Designing a nanobody against a helix-turn-helix DNA binding domain protein

A lone tryptophan sits in one helix of the target, a helix-turn-helix DNA binding domain protein. Its side chain combines a broad aromatic face with a hydrogen bond donor.

Target sequence: MPTMTAVATNSPLPTHAKKLTAGQVAELFGVRVETVRRWADAGKIPCTRTLGGDRRFDPAMVQRILHEAAAA

Starting nanobody: EVQLVESGGGLVQPGGSLTLSCAASGSTEGIFRMAWYRQAPGKKRELVAGITIGGSTKYADSVKGRFTISRDNAKNSVYLQMNSLRAEDTAVYYCAVSWIGSPTADHWGQGTLVTVSS

In silico complex, binder last:
């Protein structure tokens, strides 16, 4: 059983992580939030919307894109 | 429409260095990955190095430790610093770009020749 540190909150579970905001996705990619929004609007990265209209992104999908950026 | 212009190629002695540059112009919004490929005579084109808009990099094993890819997003430009050059690095080097979600290059430059010869 791996021991988790108490220094920070636990990482989200890989398969059940809460959806990400556009700002959180932007931080993972190292880009501006506007870039993420343009990608979503162009259909390049899928998202859903909250009742307030805010975009939400699946963390497993985002992780796949980040991983695949290193592929030949 | 995207245009890619490579520069910096030339003749260099073994052990020498070159910096390749590639500038993207036109409809550059949404370029996710910029990369350098190379093709030597009689060989298949191979990835040399790639870098994403967020700065994540990948290198071919044959160039790790000798080549460094970098990117200037404001200028839509990518650079390849090539150090400790060897004869087997002789090739035409191509700049390429990909959109997010595309595993392969969507646009290619015309290429710049690098010759490593004593």
């Amino acid at each position: 059983m791996p021991t988790m540190t108490a220094v920070a909150t636990n990482s989200p579970l890989p398969t059940h992580a809460k959806k990400l905001t556009a700002g959180q996705v932007a931080e993972l990619f190292g880009v501006r939030v506007e870039t993420v929004r343009r990608w979503a609007d162009a259909g390049k990265i899928p998202c859903t919307r909250t009742l307030g209209g805010d975009r939400r992104f699946d963390p497993a999908m985002v992780q796949r894109i980040l991983h695949e950026a290193a592929a030949a | 429409e995207v245009q890619l212009v490579e520069s910096g190629g030339g003749l260099v002695q073994p052990g020498g260095s070159l910096t390749l540059s590639c500038a993207a112009s036109g409809s550059t919004e949404g370029i996710f990955r910029m990369a350098w490929y190379r093709q030597a005579p009689g060989k298949k084109r191979e990835l040399v190095a790639g870098i994403t808009i967020g700065g994540s990099t990948k290198y071919a094993d044959s160039v790790k430790g000798r080549f460094t890819i970098s990117r200037d997003n404001a200028k839509n430009s990518v650079y390849l610093q090539m150090n400790s050059l060897r004869a087997e690095d002789t090739a035409v080097y191509y700049c390429a770009v990909s959109w997010i979600g595309s595993p392969t290059a969507d646009h290619w430059g015309q290429g710049t020749l690098v010759t490593v010869s004593s």

All structures and outcomes here are computed predictions, not laboratory measurements. Each design edits the template, the best nanobody so far. Residues are numbered sequentially along each chain, not by an antibody scheme.

The first design makes Glu29Asp/Ser98Met, in the binder's CDR1 and CDR3 loops. The starting nanobody has no reliable placement on the target, so the old contacts are unknown. Relative to it, the pair is predicted to favor complex formation greatly, and it becomes the template. Asp29 forms a salt bridge with target Arg38 and a hydrogen bond to target Trp39, while Met98 finds no consistent partner. The shorter acid may anchor CDR1, though neither edit is tested alone.

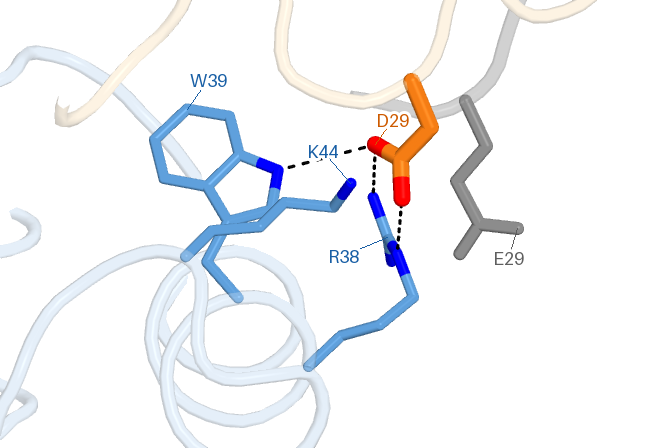
Glu29Asp, with the old side chain in gray, the new one in orange, and target Arg38, Trp39 and Lys44 in blue. Here and below, any dashes link polar atoms that lie close in one sampled model; some don't hold up in repeat predictions, and the text doesn't count them.

Next comes Thr52Leu/Ile100Val. In CDR2, Thr52 only grazes target Ala69; in CDR3, Ile100 rests against target Phe29, Trp39, Lys44, Ile45 and Ile65. As modelled, the pair likely favors complex formation, and both edits are kept. Leu52 now packs against Ala69, and Val100 retains Trp39, Ile45 and Ile65. Binder Phe32 gains target Leu66, while binder Arg33 loses target Ala72. The smaller valine may let the loops settle onto this hydrophobic surface, but either edit could be responsible.

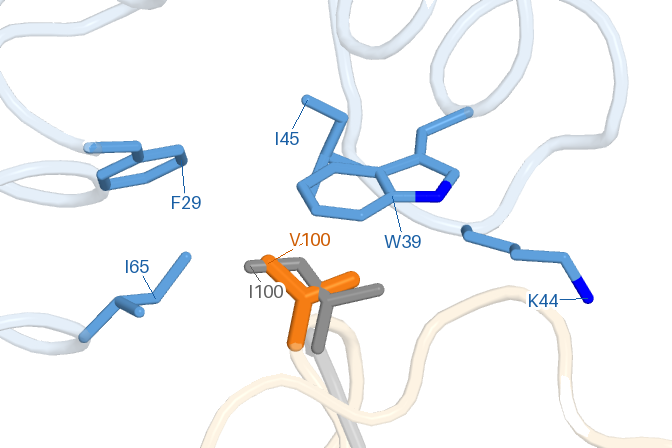
Ile100Val beside target Phe29, Trp39, Lys44, Ile45 and Ile65.

Gly30Met/Met98Lys changes a CDR1 glycine that brushes target Trp39 and Lys44, and a methionine that now lies against target Ala69. In this variant, the predicted bond with the target is far weaker than in the template, which is retained. No dependable complex emerges. Methionine may crowd the tryptophan, or lysine may bring an unpaired charge to a nonpolar contact.

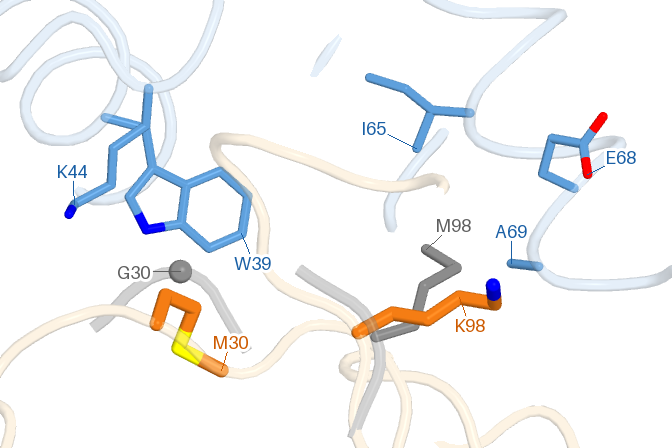
Gly30Met/Met98Lys laid onto the template's pose, near target Trp39, Lys44 and Ala69.

Arg33Ile/Met98Ile alters two partners of target Ala69: Arg33 in CDR1 hydrogen bonds to its backbone, and Met98 leans on it. Set against the template, the computed result is far worse, and the edits are dropped. The nanobody's placement becomes uncertain. Isoleucine's side chain cannot donate arginine's hydrogen bond and lacks methionine's reach, so either change could matter.

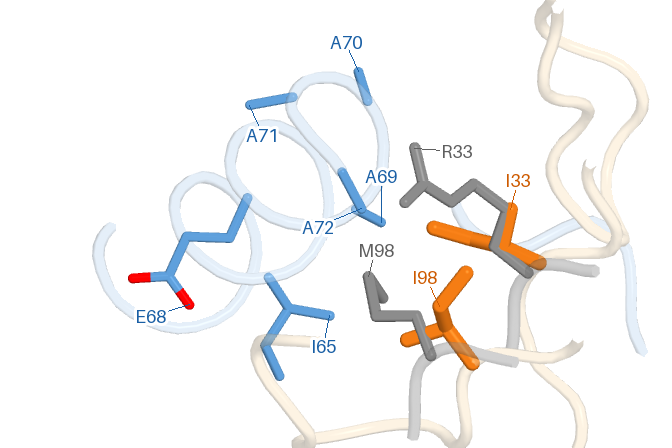
Arg33Ile/Met98Ile near target Ile65 and the stretch from Glu68 to Ala72.

Gly54Ala/Gly101Phe replaces two glycines. Gly54 in CDR2 lightly touches target Phe29 and Gly30, and Gly101 in CDR3 just reaches target Lys44. Relative to the template, the pair seems to disfavor complex formation strongly in the prediction, and it is discarded. There is no trustworthy pose to inspect. One or both loops may need glycine's small size or backbone freedom.

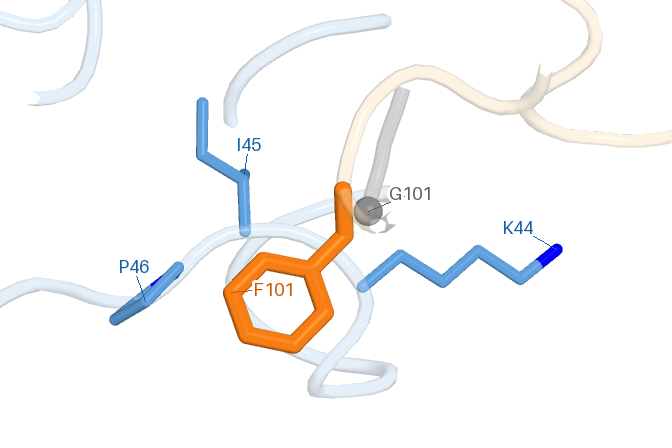
Gly101Phe beside target Lys44, Ile45 and Pro46.

Asp29Ser/Phe32Val lies wholly in CDR1. Asp29 pairs with target Arg38, hydrogen bonds to Trp39 and touches Lys44, while Phe32 nestles among target Phe29, Trp39, Ile65, Leu66 and Ala69. As computed, the pair likely disfavors complex formation by a wide margin, so the template stands. The variant has no clear docking position. Removing both a charge and a large ring plausibly strips away key interactions, in unknown proportions.

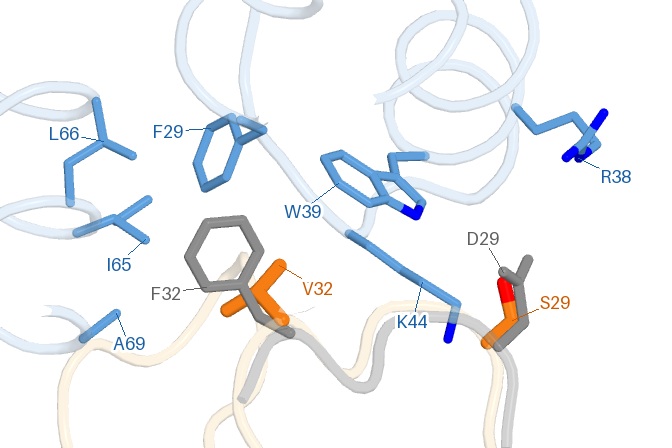
Asp29Ser/Phe32Val among target Phe29, Arg38, Trp39, Ile65, Leu66 and Ala69.

Phe32Tyr adds a hydroxyl to the binder ring that occupies that hydrophobic patch. In this variant, the modelled bond with the target is much weaker than in the template, and phenylalanine stays. Tyr32 keeps target Phe29, Ile65 and Ala69 but loses Trp39 and Leu66. The patch probably offers neither room nor a polar partner for the hydroxyl.

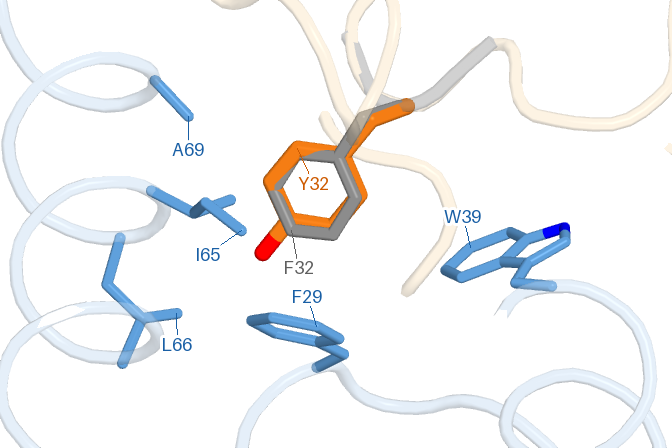
Phe32Tyr among target Phe29, Trp39, Ile65, Leu66 and Ala69.

Gly54Asn places a polar side chain where the binder's glycine skims target Phe29 and Gly30. Compared with the template, the prediction is worse, and the edit is not kept. Asn54 makes the same glancing contacts, so they do not explain the difference.

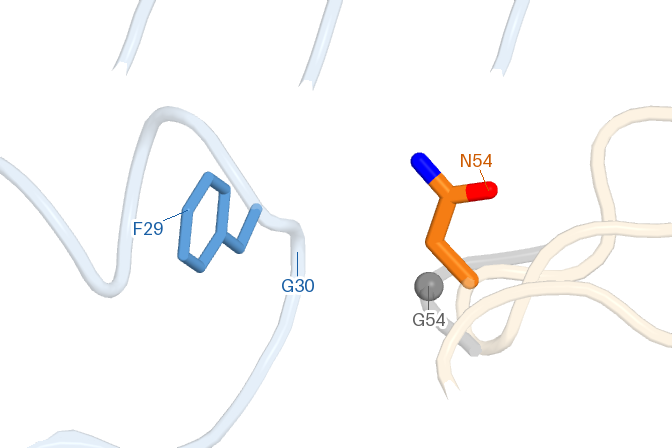
Gly54Asn beside target Phe29 and Gly30.

Asp29Gln/Gly54Trp changes the acid paired with target Arg38 and the glycine next to target Phe29 and Gly30. Relative to the template, these edits are expected to disfavor complex formation heavily, and neither is adopted. No convincing arrangement of the two chains appears. Neutral glutamine cannot form the salt bridge, and tryptophan may be too bulky for its place in CDR2.

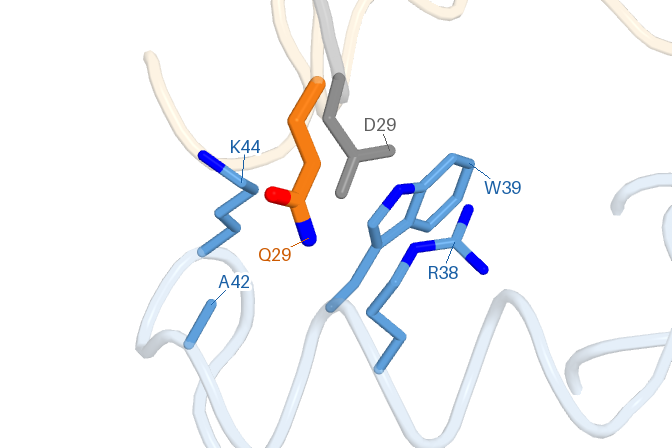
Asp29Gln laid onto the template's pose, near target Arg38, Trp39, Ala42 and Lys44.

Ile53Leu moves the branch point of a CDR2 side chain that sits against target Val31 and Trp39. By prediction, it likely disfavors complex formation, so isoleucine remains. Leu53 touches the same residues, but binder Phe32 loses target Trp39 and Leu66. The new shape may shift the nanobody enough to unseat that ring, so that an edit in one loop is felt in another.

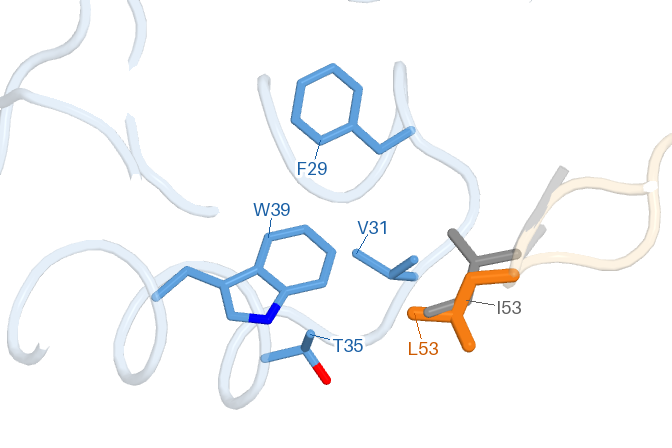
Ile53Leu beside target Phe29, Val31, Thr35 and Trp39.

Phe32Leu substitutes an aliphatic side chain for the ring that spans target Phe29, Trp39, Ile65, Leu66 and Ala69. Here the predicted bond with the target is weaker than in the template, which is unchanged. Leu32 reaches only target Phe29 and Ala69, although binder Asp29 gains packing against target Arg38. Hydrophobicity alone seems insufficient, as leucine covers less of the patch.

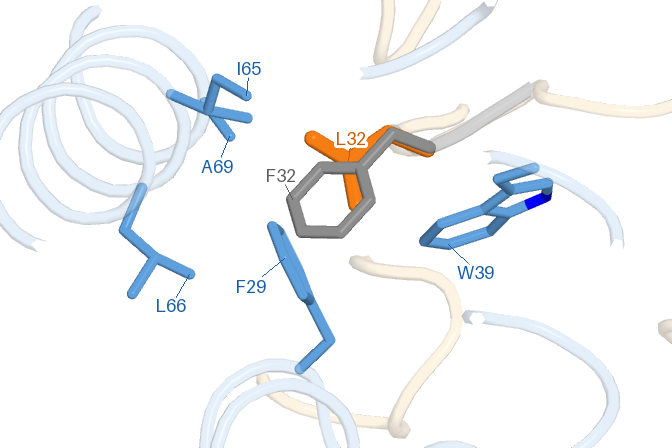
Phe32Leu among target Phe29, Trp39, Ile65, Leu66 and Ala69.

Asp29Glu/Ile53Leu lengthens the acid that meets target Arg38, Trp39 and Lys44, and reshapes the residue on target Val31 and Trp39. Against the template, the computed outcome is worse, and the pair is set aside. Glu29 keeps the salt bridge and hydrogen bond and lies against Arg38 and Trp39, but no longer touches Lys44. Leu53 keeps its partners, while binder Phe32 again loses target Leu66. Since Ile53Leu is unfavorable alone, it may account for the decline.

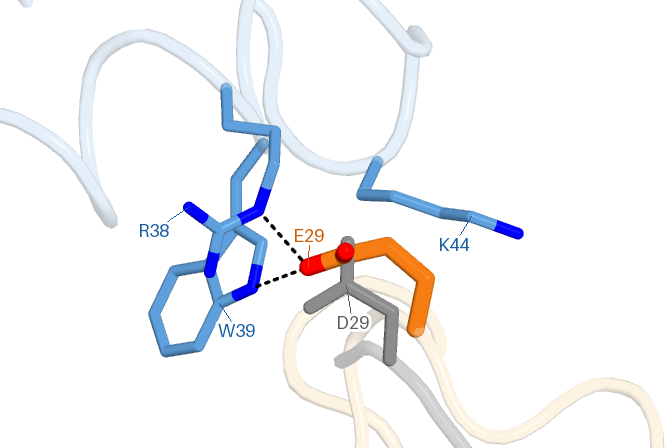
Asp29Glu beside target Arg38, Trp39 and Lys44.

Gly54Trp, now by itself, puts the largest side chain at the binder's light contact with target Phe29 and Gly30. Relative to the template, it seems to disfavor the modelled complex severely, and glycine is retained. The nanobody can no longer be placed with confidence. Together with the milder penalty for asparagine, this suggests tight space or a backbone shape that suits glycine.

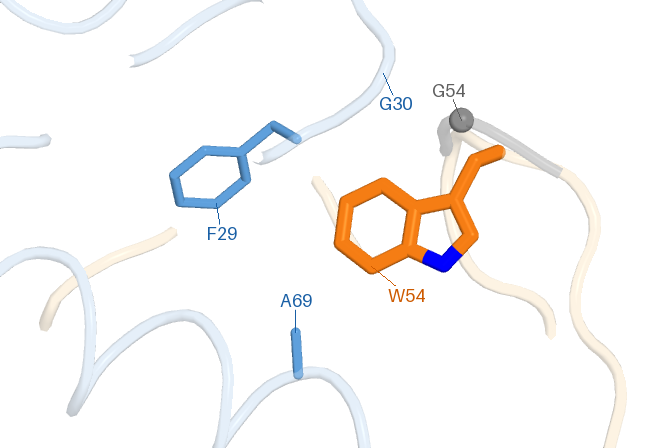
Gly54Trp near target Phe29, Gly30 and Ala69.

Val100Leu adds a carbon to the CDR3 residue resting on target Trp39, Ile45 and Ile65. As modelled, it likely disfavors complex formation sharply, and valine stays. No reliable pose remains. Valine and isoleucine both branch next to the backbone and both allow a defined complex, so leucine's more distant branch may matter more than its size.

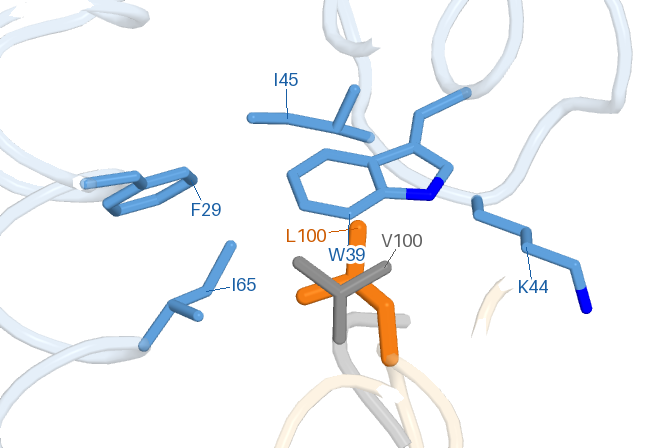
Val100Leu beside target Phe29, Trp39, Lys44, Ile45 and Ile65.

Trp99Asp swaps a CDR3 tryptophan with no lasting target contact for a small acid. In this variant, the predicted bond with the target is stronger than in the template, and the edit is carried forward. Asp99 forms a salt bridge with target Lys44, which binder Val100 now touches too. Binder Asp29 leaves Lys44 and packs against target Arg38, and its hydrogen bond to target Trp39 becomes a backbone one. The gain probably comes from giving the lysine an acidic partner of its own.

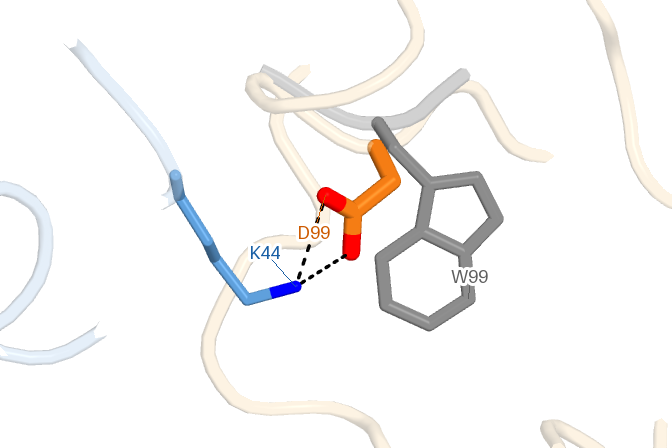
Trp99Asp beside target Lys44.

Asp29Glu/Leu52Thr restores two starting residues, replacing the aspartate on target Arg38 and Trp39 and the leucine on target Ala69. Set beside the template, the prediction is about equivalent, so the template is kept. Glu29 preserves the salt bridge and backbone hydrogen bond, while Thr52 only grazes Ala69. Binder Met98 gains packing on target Glu68, as does Asp99 on target Lys44. Both positions appear to tolerate these changes in this setting, although opposing effects could cancel.

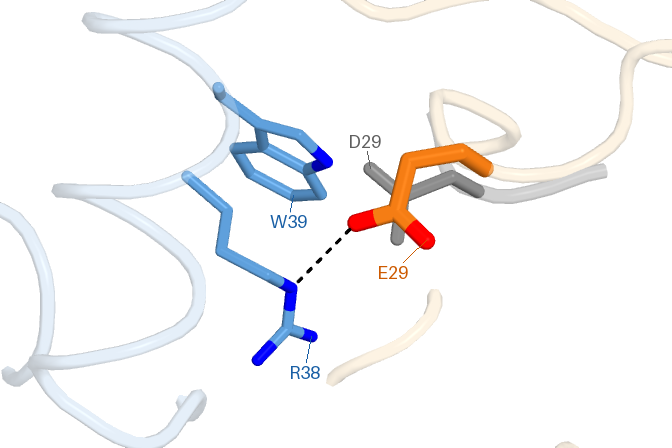
Asp29Glu beside target Arg38 and Trp39.

Phe32Lys/Val100Tyr changes two binder residues that share target Trp39 and Ile65. Phe32 also covers target Phe29, Leu66 and Ala69, and Val100 meets target Lys44 and Ile45. Relative to the template, the pair is predicted to disfavor complex formation greatly, and it is rejected. No credible complex is found. Lysine would likely bury a charge in nonpolar surroundings, and tyrosine may overfill valine's space.

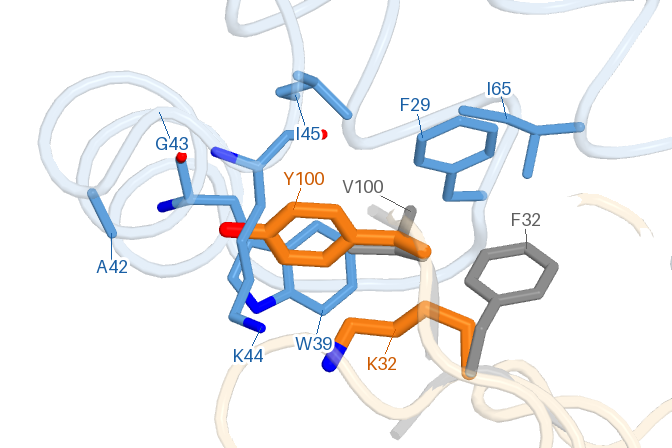
Phe32Lys/Val100Tyr laid onto the template's pose, near target Phe29, Trp39, Lys44, Ile45 and Ile65.

The best design overall carries Glu29Asp/Thr52Leu/Ser98Met/Trp99Asp/Ile100Val. It is predicted to bind far better than the starting nanobody, with a confidently modelled interface.

Final sequence: EVQLVESGGGLVQPGGSLTLSCAASGSTDGIFRMAWYRQAPGKKRELVAGILIGGSTKYADSVKGRFTISRDNAKNSVYLQMNSLRAEDTAVYYCAVMDVGSPTADHWGQGTLVTVSS

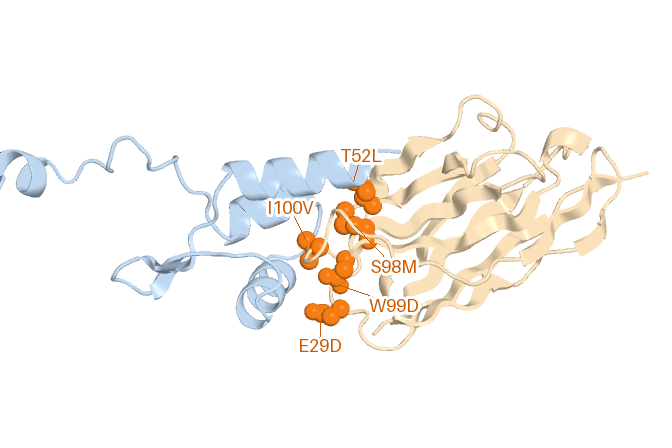
The whole final complex, with the target in pale blue, the binder in pale orange, and side chains that differ from the start as orange spheres.

The predictions favor a binder that closely fits the hydrophobic surface around target Trp39, Phe29 and Ile65. The binder positions carrying that fit are 32, with phenylalanine's plain aromatic ring, 53, with isoleucine, and 100, with a compact β-branched residue such as valine. Beside them, the predictions favor acids: aspartate or glutamate at 29 for target Arg38, and aspartate at 99 for target Lys44. Binder Arg33, Leu52 and Met98 gather around target Ala69, though their separate contributions are unresolved. Nearby, binder Pro103 and Thr104 rest on target Glu68, binder Lys58 hydrogen bonds to the backbone of target Ala70, and framework Leu47 meets target Ala72.

The same predictions argue against smaller or more polar side chains at binder position 32, leucine at 53 or 100, and added bulk at Gly54. On the weaker evidence of paired edits, they also favor keeping the binder's charge at 29, its Arg33 and Met98, and its glycines at 30 and 101.